The starting design was a 72-residue helical minibinder against the periplasmic component of an amino acid ABC-type transporter/signal transduction system from Pseudomonadota. Every structure and outcome here was computed, and none rests on a binding measurement.

Target sequence: MPMKTLTTTLMLASLLACGASQAQSPAGGTLKKIRDSGSITYGHREASFGFSYLDGGGKPVGYSIDICNRILEAIKAELQLPQIAVKYQNVTSQNRIPLVANGTVDIECGSTTNLIERQQMVAFSPDIFRYNVRMAVRADSGIKGVADLQGKSVVATSGTTSLRLLREADKGKNLEITQLAGKDHTDSFLMVETGRAAAFVLDDILLAGLIATHRSPKDFAIVGEGLRTENQSLMFRKDDPEFKALVDRVVTGMMKSGEMEKLYNRWFMQPIPPKNVSINYPLNAETRDAFANPSSKGI

Starting binder sequence: NGGDDMAKRKEPLTPEQMETMIKNMKEITRRLRKGAGKDKKKYDEAEELREFFMNHLLEKEREIVLKELKKL

The binder's second helix laid L49, F52, F53 and H56 across a largely nonpolar patch formed by target I97, P98, L99 and M121. Its first helix covered target M121 with N24, E27 and I28. Alongside, binder R31 and E48 formed salt bridges with target E117 and R164, respectively.

Trial 1 changed K to S at position 42 and F to Y at position 53. The lysine had grazed target E117, while the phenylalanine lay against target I97, P98, A101 and M121. The predicted result was a large loss of binding. The variant could not be placed reliably on the target, though a hydroxyl would plausibly be costly to bury in that nonpolar patch.

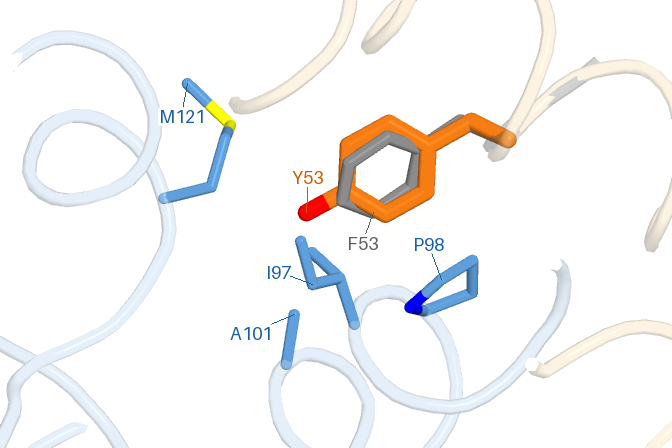
F to Y at position 53, overlaid on the earlier pose near target I97, P98, A101 and M121, with the old side chain gray, the new one orange and target residues blue. These views use one predicted model apiece and draw its polar contacts as dashes; a bond that most other predictions lack is treated as absent in the text.

Trial 2 substituted I to L at position 28, which rested on target M121, and K to I at position 71, which had no lasting contact. With these in place, modelled engagement was far worse than for the working design, still the starting sequence. L28 kept the contact, but binder E27 lost target M121 and binder L49 lost target E117. Different branching may have disturbed the packing, although position 71 could also have contributed.

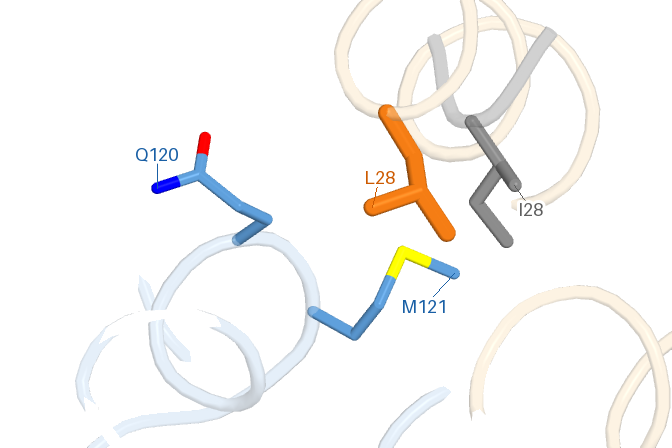
I to L at position 28, beside target Q120 and M121.

Trial 3 combined A to F at position 46, which touched target E117, with E to K at position 63, off the interface. This variant was predicted to bind far more weakly than the working design. F46 reached target E117 and Q120, while binder R31 lost its salt bridge and packing there, suggesting that the ring crowded a polar site.

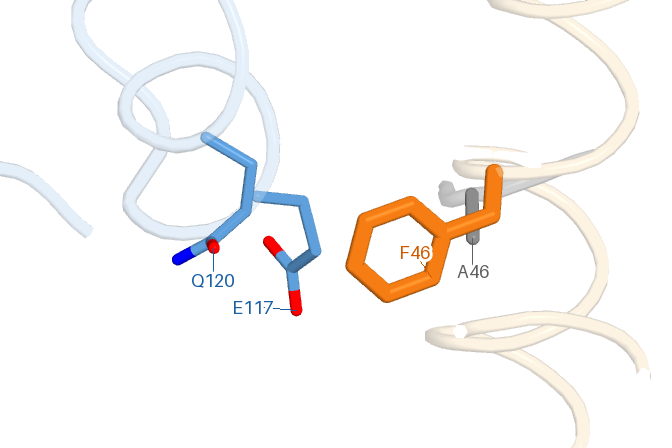
A to F at position 46, beside target E117 and Q120.

Trial 4 changed A to V at position 7, a loop residue brushing target N95, and L to V at position 49, which sat among target I97, E117, R118 and M121. In the computed assessment, it fell far short of the working design. No dependable pose emerged. Valine is shorter than leucine and less suited to a helix, which may have weakened the center of the interface.

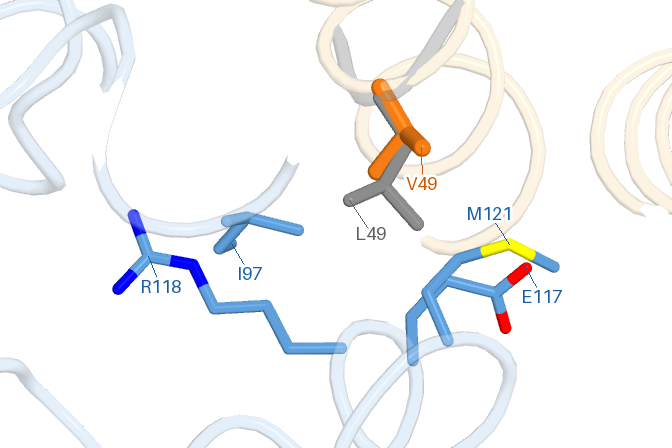
L to V at position 49, overlaid on the earlier pose near target I97, E117, R118 and M121.

Trial 5 made N to V at position 24, next to target M121, and H to F at position 56, on target P98 and L99. The prediction was a large loss. Both new residues kept those contacts and F56 added target N102, but the binder shifted, breaking the bridge from its R31 to target E117 and lifting its L49 off target I97. That movement may have outweighed any local benefit.

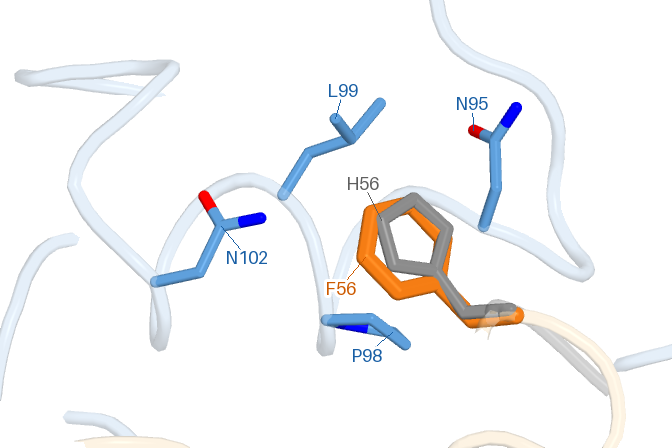
H to F at position 56, beside target N95, P98, L99 and N102.

Trial 6 substituted R to Q at position 31 and F to Q at position 52. The arginine had bonded to target E117 and Q120, and the phenylalanine had covered target Q94, I97, P98 and G159. With both glutamines present, predicted engagement was far worse. Q31 only skimmed target Q120, and Q52 retained just target Q94 and P98. Losing a charge pair and putting an amide on nonpolar surface could each have hurt.

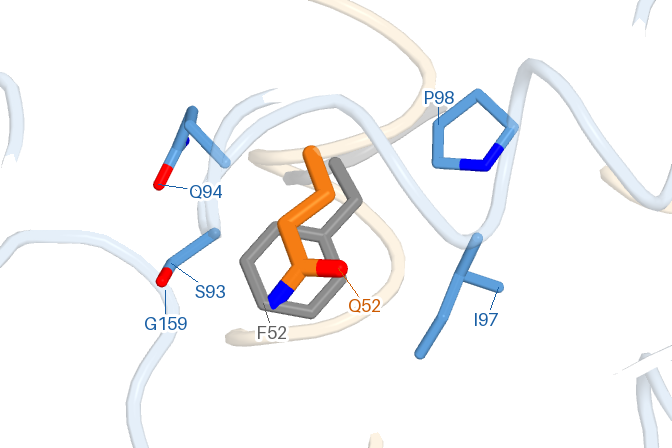
F to Q at position 52, beside target Q94, I97, P98 and G159.

Trial 7 paired I to M at position 28, against target M121, with K to R at position 71, outside the interface. The variant was a far weaker predicted binder than the working design, and its placement was too uncertain for contacts to explain why. Together with trial 2, it hinted that isoleucine's shape mattered, though both trials also altered position 71.

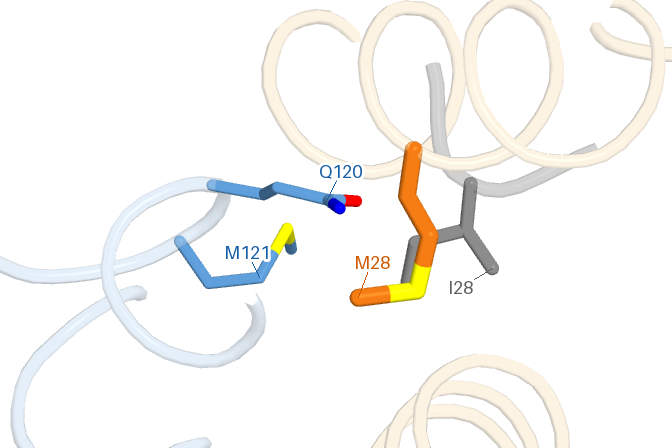
I to M at position 28, beside target Q120 and M121.

Trial 8 changed F to I at position 52, which spanned target Q94, I97, P98 and G159, and H to F at position 56, on target P98 and L99. As modelled, it outperformed the working design, and both substitutions were carried forward. I52 packed only against target P98, F56 covered target N95, P98 and L99, and binder E45 gained a salt bridge to target R228. A smaller nonpolar residue may have helped the ring settle one helical turn away. F56 had also appeared in trial 5, so the accompanying substitution evidently mattered.

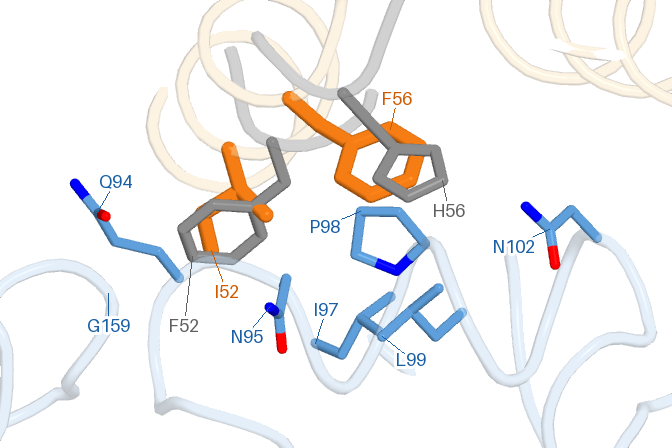
F to I at position 52 and H to F at position 56, around target Q94, N95, I97, P98 and L99.

Trial 9 made A to L at position 46, now only grazing target E117, and L to M at position 49, then on target I97 and M121. The predicted effect on binding was a loss. M49 traded target I97 for R118, L46 made only glancing contacts, and binder R31 lost its bridge to target E117. As in trial 3, bulk at position 46 may have interfered with that pair.

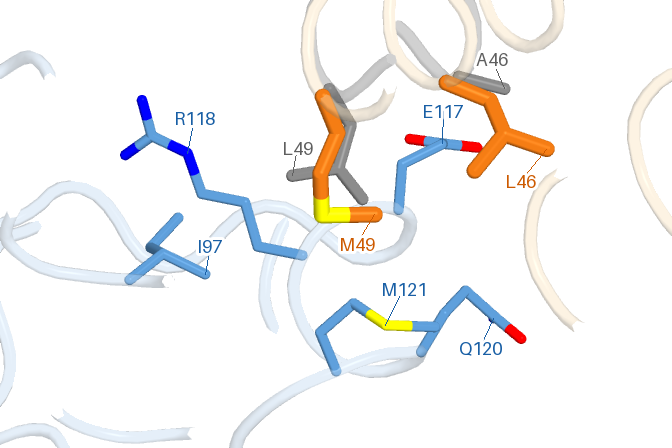
L to M at position 49 and A to L at position 46, among target I97, E117, R118, Q120 and M121.

Trial 10 substituted D to H at position 44, near the similarly charged target E168, and F to W at position 56, on target N95, P98 and L99. With these changes, the target was expected to be held far less well. The model gave no trustworthy pose. Tryptophan may have been too large, or the aspartate more useful than its acidic neighbor suggested.

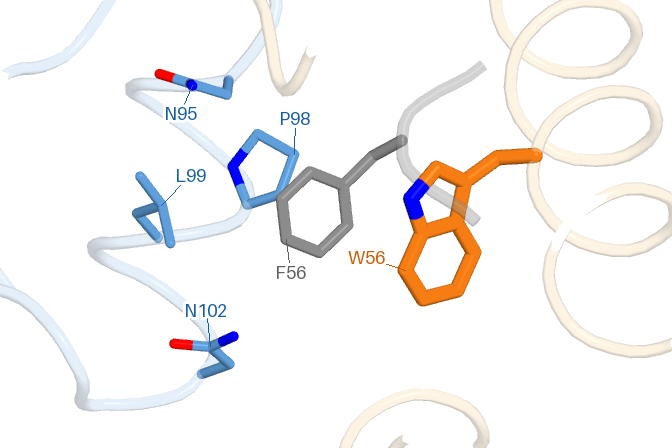
F to W at position 56, overlaid on the earlier pose near target N95, P98, L99 and N102.

Trial 11 changed N to S at position 24, which lay on target M121, and K to S at position 42, which brushed target E117. This variant was a stronger predicted binder and became the working design. S42 hydrogen-bonded to target E117, S24 eased away from target M121, and binder M21 reached target N102. The new bond or a closer seating of the first helix could explain the gain, but neither serine was tested alone.

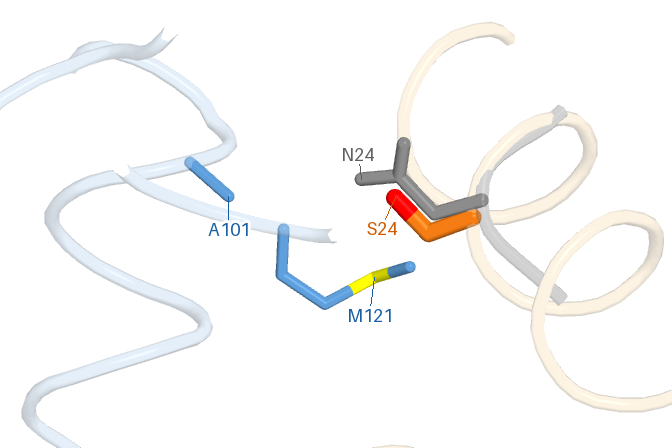
N to S at position 24, beside target A101 and M121.

Trial 12 combined S to Q at position 24, in light contact with target M121, and E to I at position 45, which lay against target L115, E117 and R164 and paired with R228. By computation, it greatly underperformed the working design. Q24 packed against target A101 and M121, but binder M21 left target N102, and I45 lost target L115 and R228. Added bulk at one site and lost charge at the other were both plausible causes.

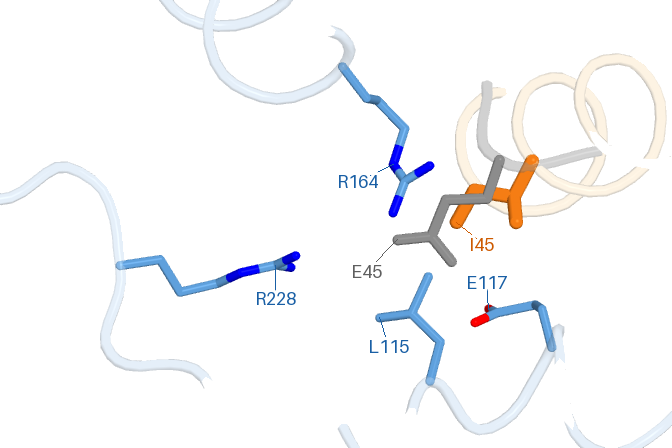
E to I at position 45, among target L115, E117, R164 and R228.

Trial 13 made S to K at position 42, hydrogen-bonded to target E117, and I to Q at position 52, resting on target P98. The computed verdict was a large loss, with no reliable placement of the binder. Lysine had been tolerated in earlier working designs, so suspicion fell more on glutamine, which had also accompanied the loss in trial 6.

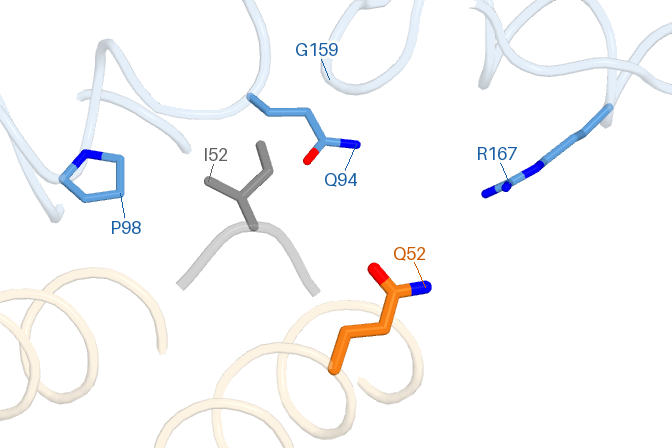
I to Q at position 52, overlaid on the earlier pose near target Q94, P98, G159 and R167.

Trial 14 changed G to A at position 2, which skimmed target K183, and E to P at position 45, the salt-bridge partner of target R228. With this pair in place, modelled engagement was far poorer. P45 touched only target E117, and hydrogen bonds from binder K41 to the target I299 backbone and from binder S42 to target E117 disappeared. Proline removed the charge and probably distorted the helix too.

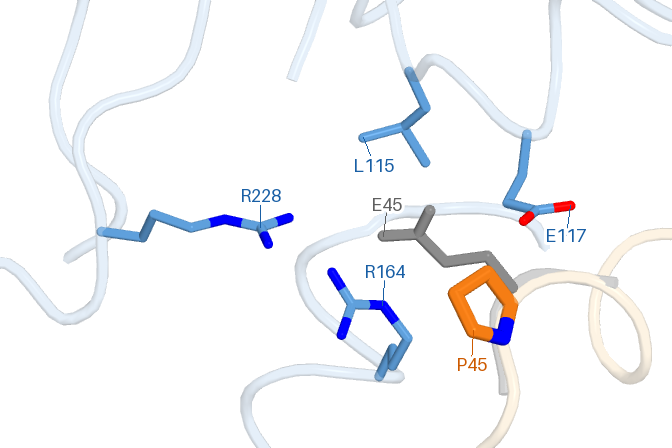
E to P at position 45, among target L115, E117, R164 and R228.

Trial 15 substituted T to S at position 20, at the fringe of target A101 and N102, and E to N at position 45, amid target L115, E117, R164 and R228. The variant was predicted to bind more weakly than the working design. S20 gained a hydrogen bond to the target A101 backbone, but N45 kept only target E117. A shorter, neutral side chain apparently could not stand in for glutamate.

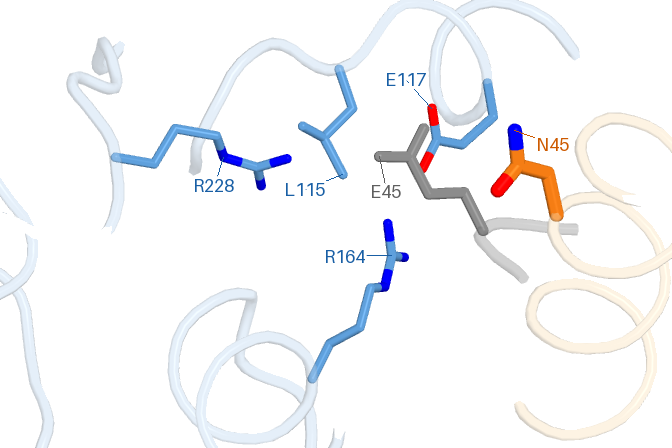
E to N at position 45, among target L115, E117, R164 and R228.

Trial 16 paired D to Y at position 4, a loop residue without a stable contact, with F to Q at position 56, on target N95, P98 and L99. Its predicted performance was far below that of the working design. Both new residues made hydrogen bonds to target Q94, and Y4 lay against target K183. However, Q56 lost target L99, and the bridges from binder E45 and E51 to target R228 and R167 broke. The added polar contacts seemingly did not repay those losses.

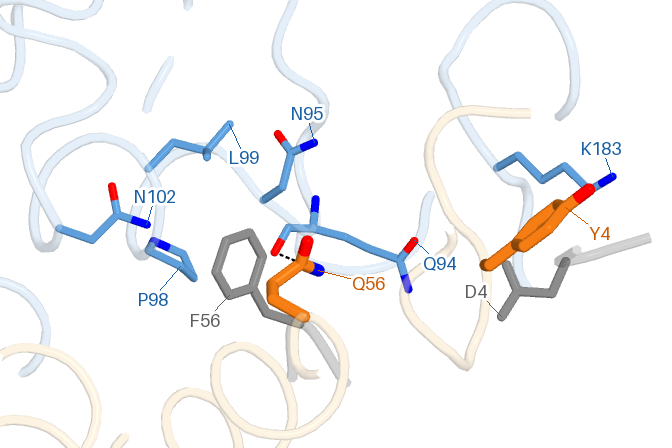
F to Q at position 56 and D to Y at position 4, near target Q94, N95, P98, L99 and K183.

The best design overall came from trial 11, with a confidently modelled interface and better predicted binding than the start. It carried N to S at position 24, K to S at position 42, F to I at position 52 and H to F at position 56.

Final binder sequence: NGGDDMAKRKEPLTPEQMETMIKSMKEITRRLRKGAGKDKKSYDEAEELREIFMNFLLEKEREIVLKELKKL

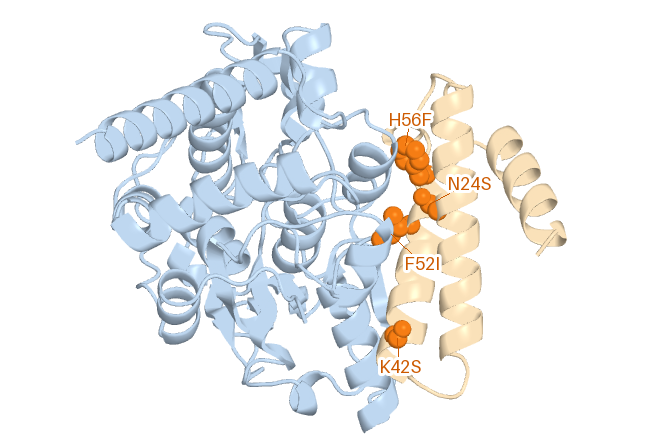
The final complex, with the target pale blue, the binder pale orange and side chains that differ from the start as orange spheres.

The predictions favored a nonpolar center of binder I28, L49, I52, F53 and F56 over target I97, P98, L99 and M121. Around it they favored binder R31 and S42 facing target E117, a small serine at position 24, and glutamate at position 45 reaching target R228. Binder D44, E48 and E51 added bridges to target R164, R118 and R167, respectively. Because substitutions came in pairs, single-position preferences remained inferences. Within that limit, the predictions argued against bulk at position 46, replacing I28, L49 or E45, adding polar groups at positions 52, 53 or 56, and enlarging F56 to tryptophan.